# A nanobody against the strands of a mycobacterial DNA-binding protein

A surface built from β-strands sets nonpolar and charged side chains close together, and a binder has to cover the former without stranding the latter away from water or a partner. Such was the problem at this site on a DNA-binding protein from Mycobacterium, where aliphatic and aromatic residues lay among arginines and an aspartate. The binder was a nanobody (VHH). All structures and binding effects described here were predicted by computer, and none was measured in a laboratory.

Target sequence: MVAVLREVTAAPFANVRVDPAVTMSLLQRAAKDQATLVISYLDAAGVATQRVVAPITLRGGQLVAFDSSSGRLRDFAIHRITSVVSAHDR

Starting nanobody: QVQLQESGGGLVQAGGSLRLSCAASGRTSSILAMGWFRQAPGKEREFVAAVTVRGGRTYYADSVKGRFTISRDNAKNTVFLQMNSLKPEDTAVYYCAGYVLEPTGGRFSLTEYWGKGTQVTVSS

Computed backbone of the complex, before any changes:
Amino acid sequence: MVAVLREVTAAPFANVRVDPAVTMSLLQRAAKDQATLVISYLDAAGVATQRVVAPITLRGGQLVAFDSSSGRLRDFAIHRITSVVSAHDR
Amino acid sequence: QVQLQESGGGLVQAGGSLRLSCAASGRTSSILAMGWFRQAPGKEREFVAAVTVRGGRTYYADSVKGRFTISRDNAKNTVFLQMNSLKPEDTAVYYCAGYVLEPTGGRFSLTEYWGKGTQVTVSS
């Protein structure tokens, strides 16, 4: 068995805009399916940082997800999420 | 409003095993996840393991994969950390963490609760 993380674009996502309805649907599905995602999260300076997250729930315009690099749950403003891709968590 | 109490720490020889427990009490119905962190003398607190309440998904730090197992008892809001093949490097204070989504001013905030810690000492 091969553990493969799907290739995730490492390029800055600050210049990429996704349809908010598509983003919401992907996040909701990942929370339901307990899937791991790579998100780009836009800071106040316009720089996207990439986060490997496991969505837990969505509420009030926020995503609550497990941030696997820190082992802590974090909340993310959904409007600051600029891209969402699947991570293959083998 | 959530209290976390660790237990099960102690002194154990290298290669041995130990099982930690963390009981959550108070307003536990909104706990989303629980986990373990540890802090060795002179080091920053580091992640060990976590488990989600919904779905029971587990996460581990690379340094403990294959040796430690996190589990929980849904009925009692208690998490366990089974620690096998212990090494002197595992010596630390182990802290339980709990995550709760709490209403604040018409929206929700994620609140992080911590226990007081339990000492694990692994002698060579």

Residues were numbered sequentially along each chain, not by an antibody convention. Each variant carried one mutation in the nanobody and was compared with the parent, the best design up to that point.

## CDR3 and the edge of the site

Carrying E102G, the nanobody was predicted to attach to the target about as firmly as the parent. Neither the glutamate nor the glycine held a steady contact with the target, so this CDR3 side chain appeared to contribute little. The parent was kept.

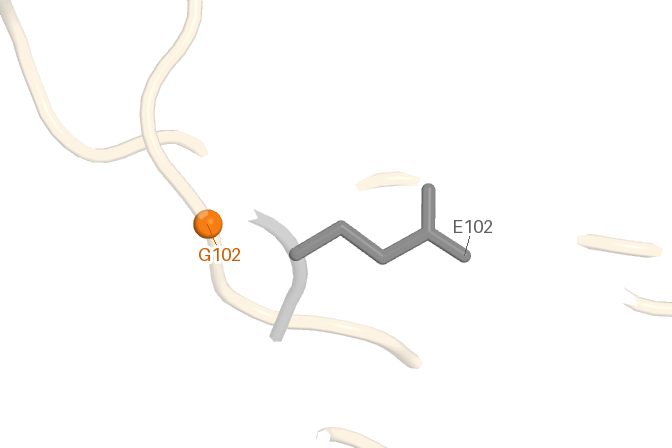
E102G, with no target residue near enough to draw; in the close-ups the old side chain is gray, the new one orange and target residues blue. These views use one predicted model apiece and draw its polar contacts as dashes; the text follows the consensus of the predictions, so the two can differ.

For F108L, the computed call was no real difference. Phenylalanine had rested against target R59, and leucine did the same. Arginine offers a stretch of hydrocarbon below its charged tip, and either nonpolar side chain could apparently make use of it. F108 stayed.

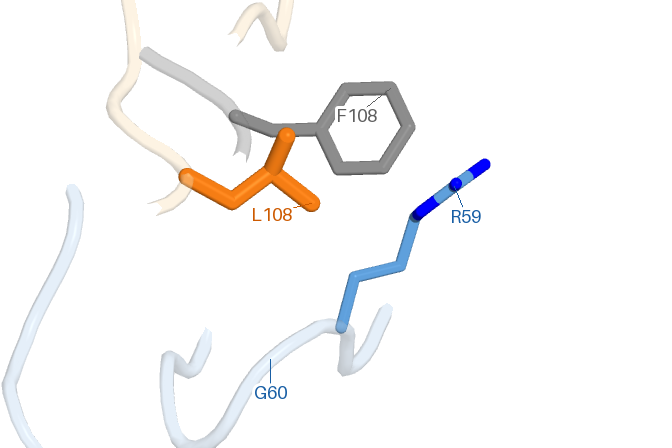
F108L beside target R59 and G60.

## The strand face and its polar borders

Y59E was predicted to disfavor complex formation strongly. In the parent, this CDR2 tyrosine lay against target A54 and F66, whereas the variant could not be placed on the target with confidence. A carboxylate is costly to strip of water, and these nonpolar neighbors probably offered nothing in return.

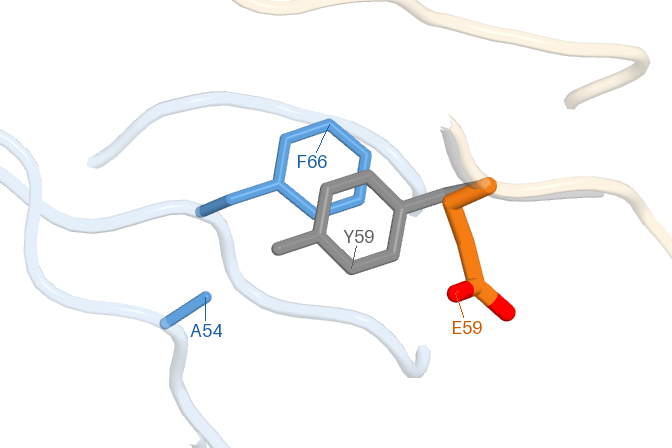
Y59E laid onto the parent's pose, with target A54 and F66.

With E112W, binding was expected to fall far below that of the parent. The CDR3 glutamate had formed a salt bridge with target R72, and no reliable binding arrangement emerged with tryptophan. The mutation removed the countercharge and added considerable bulk, and either could have been responsible.

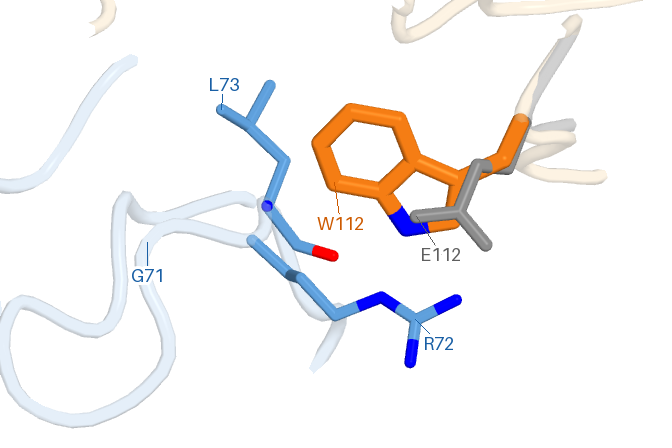
E112W laid onto the parent's pose, near target G71, R72 and L73.

Y59R amounted to a large predicted setback. It also gave up the ring that had covered target A54 and F66, and it left the docking uncertain. Since both charges fared badly here, the patch seemed to call for an uncharged, perhaps specifically aromatic, partner.

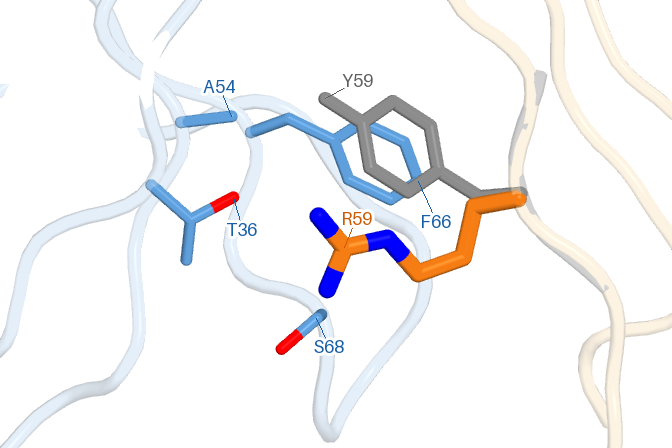
Y59R laid onto the parent's pose, among target T36, A54, F66 and S68.

Bearing R57E, the nanobody was expected to hold the target far less firmly. The CDR2 arginine had lain along target Q34 and donated a hydrogen bond to its backbone. Glutamate could not donate that bond and reversed the charge in the vicinity of target D89, a possible source of repulsion. No dependable model of the complex resulted.

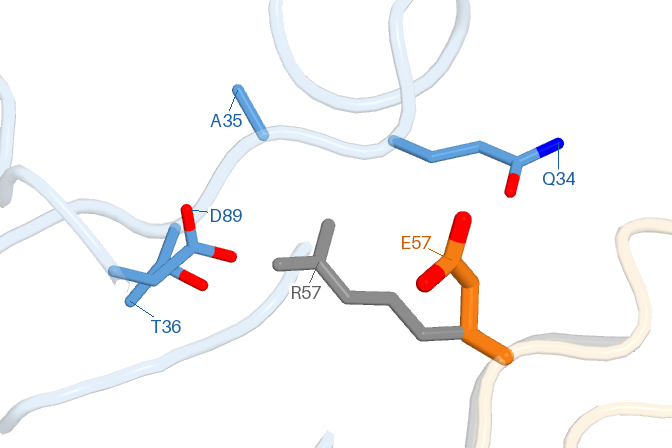
R57E laid onto the parent's pose, with target Q34, A35, T36 and D89.

The computed verdict on Y99R was much worse. The CDR3 tyrosine had pressed against target L73, while the arginine variant found no convincing placement. A positive charge was plausibly a poor cover for a leucine flanked in the target sequence by R72 and R74.

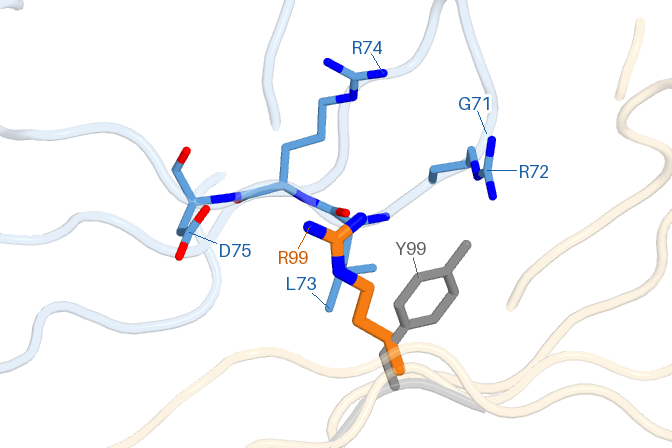
Y99R laid onto the parent's pose, along target G71 to D75.

L110E likely disfavored complex formation, and by a wide margin. The CDR3 leucine had reached across target V64, L73, R74 and D75, and with glutamate the position of the nanobody became uncertain. Any attraction to R74 was presumably outweighed by bringing a carboxylate against nonpolar side chains and close to D75.

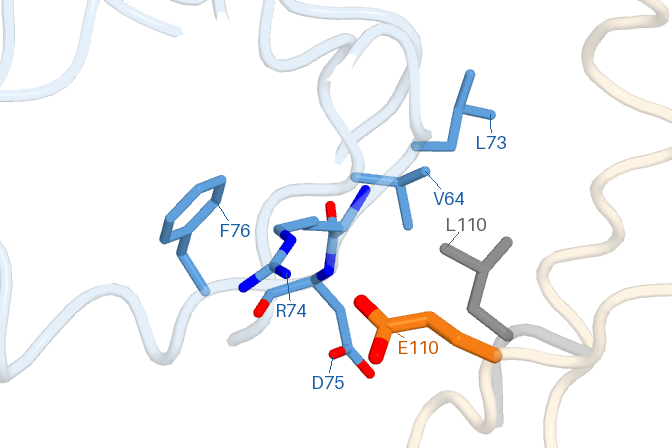
L110E laid onto the parent's pose, with target V64, L73, R74, D75 and F76.

Once R57L was considered, binding was expected to stay level with the parent. Leucine still lay against target Q34, although the backbone hydrogen bond disappeared, as did the contact of nanobody L110 with target V64. Neither that bond nor the positive charge therefore seemed essential, which suggested that the trouble with R57E lay in the negative charge it introduced. R57 was retained.

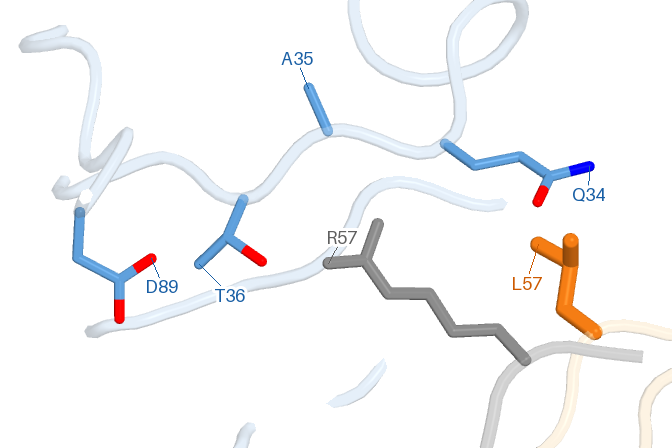
R57L with target Q34, A35, T36 and D89.

T52W came out as a major setback in the predictions. The small CDR2 threonine had fitted against target I56, and the tryptophan variant yielded no trustworthy complex. Although an indole suits nonpolar neighbors in principle, there was probably no room for one here.

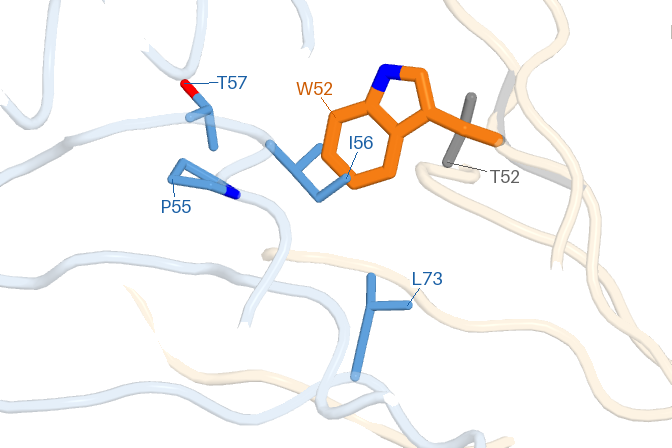
T52W laid onto the parent's pose, near target P55, I56, T57 and L73.

With E112D, the nanobody was predicted to attach about as firmly as before. Aspartate, though shorter by a methylene group, preserved the salt bridge to target R72. Set beside E112W, this suggested that a carboxylate mattered more than its exact reach. The starting design remained the parent.

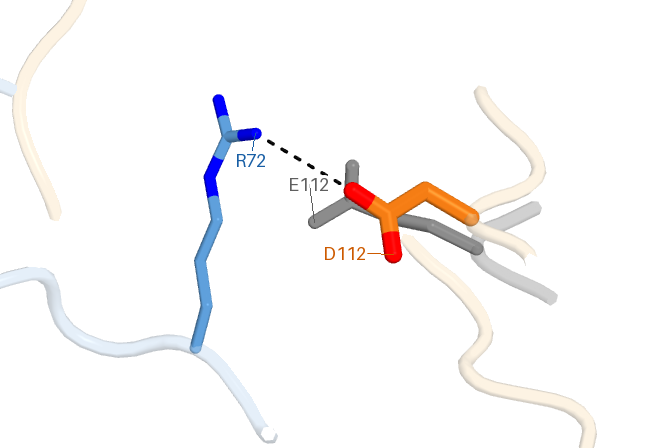
E112D beside target R72.

## CDR3 across the strands

For L101F, the predicted call was better. Leucine had touched target R59 and V64, and phenylalanine kept both while extending to T57 and Q62. The broader, flat ring probably covered surface that leucine had left open, without bringing a charge into the interface. This variant became the parent.

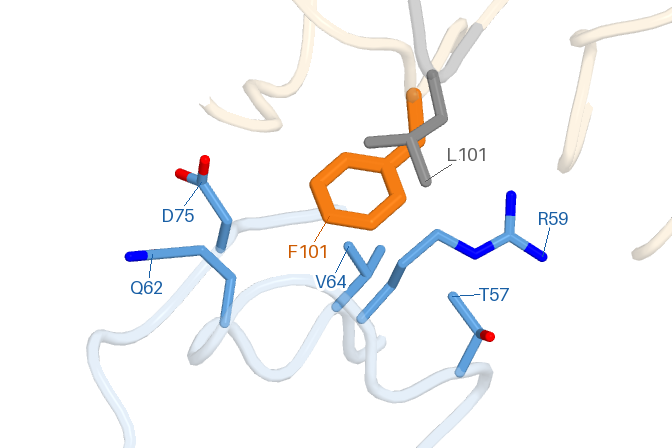
L101F among target T57, R59, Q62, V64 and D75.

V100G was predicted to disfavor complex formation. Neither valine nor glycine made a steady contact with the target, yet the pose shifted, and nanobody Y59, F101 and L110 lost their contacts with target A54, T57 and V64, respectively. The β-branched valine may have braced CDR3 in a shape that the flexible glycine could not hold. V100 was kept.

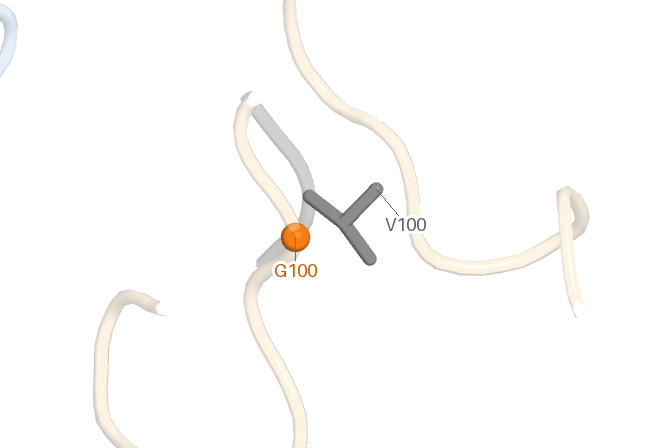
V100G, with no target residue near enough to draw.

When F108W was considered, binding was expected to increase relative to the parent. Tryptophan maintained the contact with target R59 and added one with G60. Leucine had merely matched phenylalanine here, so the gain plausibly came from the longer reach of the indole onto a loop residue with no side chain to obstruct it. The new parent carried both L101F and F108W.

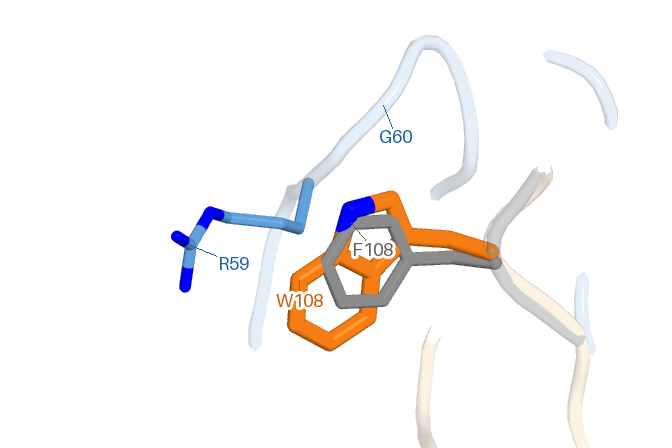
F108W beside target R59 and G60.

Y99M proved a large predicted setback. In this parent the tyrosine lay against target R72 and L73, but the variant adopted a different pose, with methionine against target F13, R17 and V22. Those contacts signaled a departure from the original binding mode. As both arginine and uncharged methionine fared poorly, the tyrosine's shape probably mattered beyond its lack of charge.

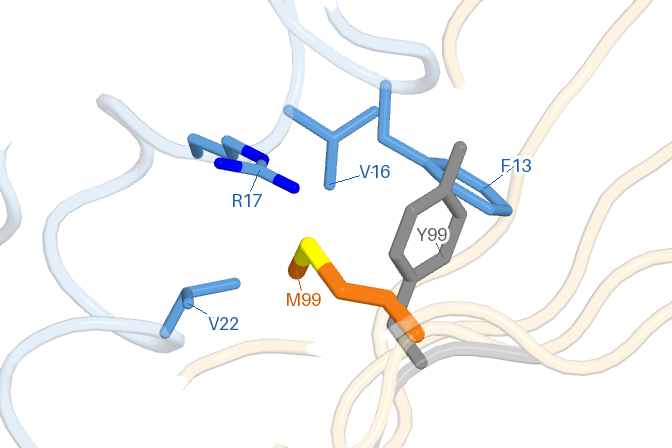
Y99M with the parent laid onto the new pose, near target F13, V16, R17 and V22.

Carrying S109E, the nanobody was expected to bind with roughly equal firmness. Serine had only grazed target D75, and glutamate did likewise. The like charges presumably stayed far enough apart, or well enough hydrated, to cost little, in contrast to the acid at neighboring position 110. The mutation was not adopted.

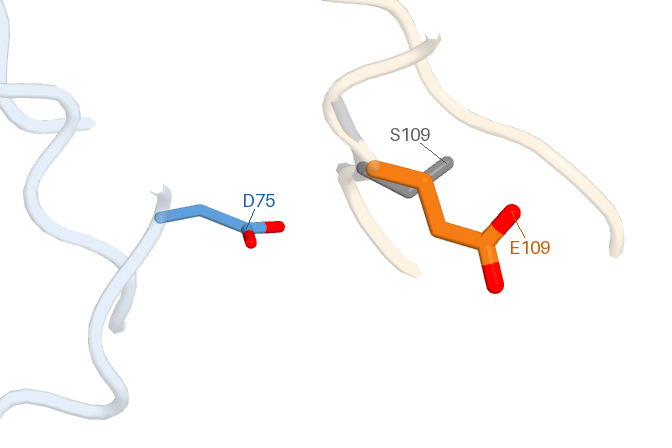
S109E near target D75.

## CDR2 and CDR1 at the interface

The computed call on G55H was no appreciable difference. The CDR2 glycine had scarcely met target Q34, whereas histidine settled against it. The contacts did not explain why this brought no gain, though touching a flexible polar side chain at the rim is often worth little. G55 stayed.

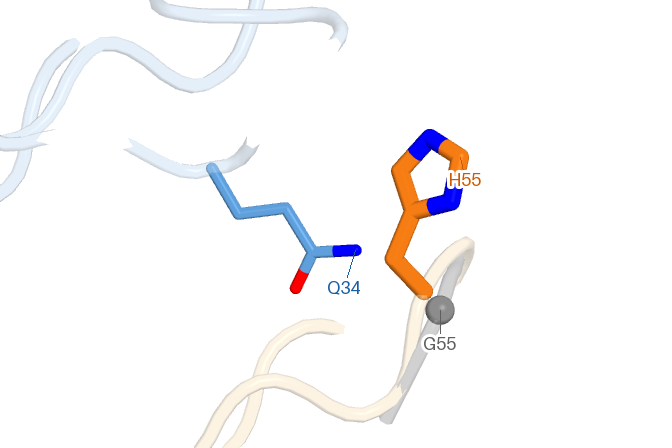
G55H beside target Q34.

L32Y was predicted to disfavor complex formation heavily. The CDR1 leucine had nestled against target T57 and V64, and the tyrosine variant could not be docked with confidence. The longer, rigid ring may have crowded this spot, even though a ring had helped at position 101, which touched those same target residues.

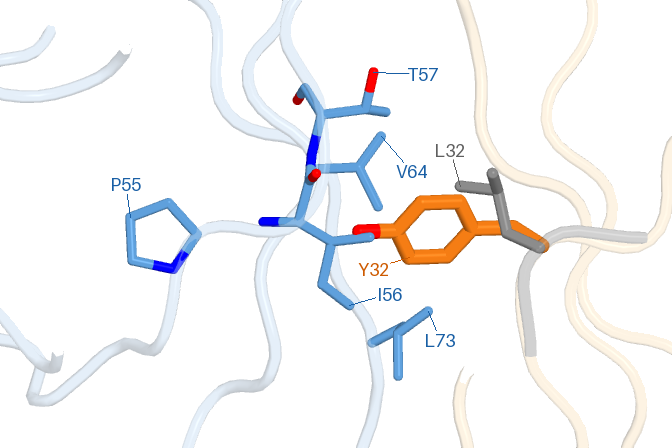
L32Y laid onto the parent's pose, among target P55, I56, T57, V64 and L73.

With L32G, binding was expected to drop far below that of the parent. Glycine removed the side chain that had met target T57 and V64, and again no credible placement emerged. Poor results with both a larger and a smaller residue suggested a space closely matched to leucine, which was retained.

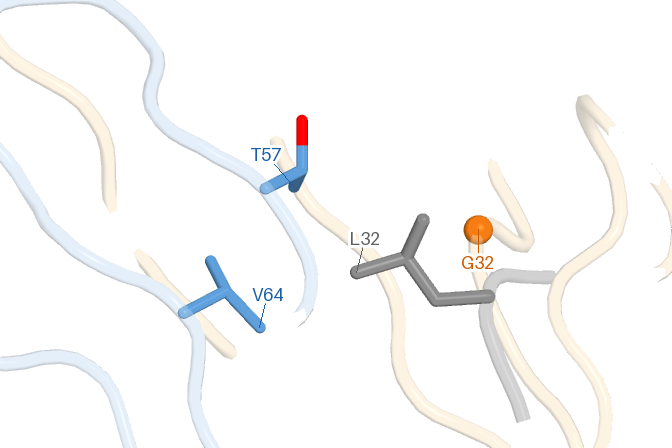
L32G with target T57 and V64.

## The assembled interface

The best design combined L101F and F108W. It was predicted to bind far better than the starting nanobody, although its modelled interface was only moderately confident.

Final nanobody: QVQLQESGGGLVQAGGSLRLSCAASGRTSSILAMGWFRQAPGKEREFVAAVTVRGGRTYYADSVKGRFTISRDNAKNTVFLQMNSLKPEDTAVYYCAGYVFEPTGGRWSLTEYWGKGTQVTVSS

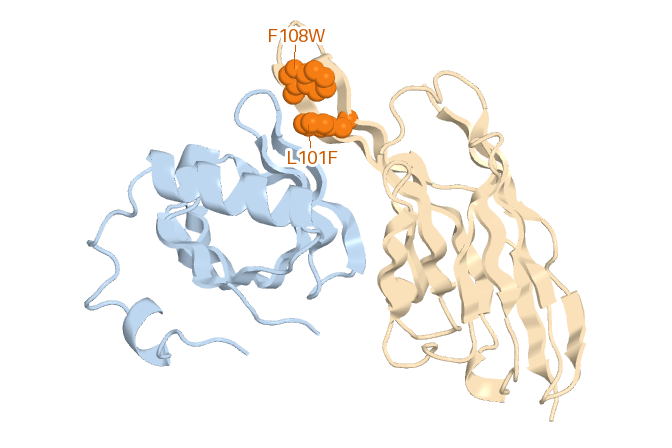
The whole final complex, with the target pale blue, the nanobody pale orange and the side chains that differ from the start as orange spheres.

The predictions favored a largely nonpolar cover over the target's strands. On the nanobody, this meant leucine at 32 against target T57 and V64, a small residue at 52 against I56, and tyrosines at 59 against A54 and F66 and at 99 against R72 and L73. Leucine at 110 spanned target V64 and L73 to D75, and its backbone hydrogen-bonded to D75 in the final model. Nanobody A33, F37 and F47 also contributed contacts but were never varied.

Larger aromatic side chains were favored around target R59, with phenylalanine at nanobody position 101 and tryptophan at 108. Target R72 was well served by either acid at nanobody position 112, and Q34 by arginine or leucine at 57. Positions 55, 102 and 109 tolerated the substitutions tried, without benefit.

The predictions argued against charges at nanobody positions 59 and 99, methionine at 99, an acid at 57 or 110, large rings at 32, 52 or 112, and glycine at 32 or 100. Added bulk paid off only where there appeared to be open surface to cover, and even a residue with no steady target contact, such as nanobody V100, could be needed to keep the rest in place.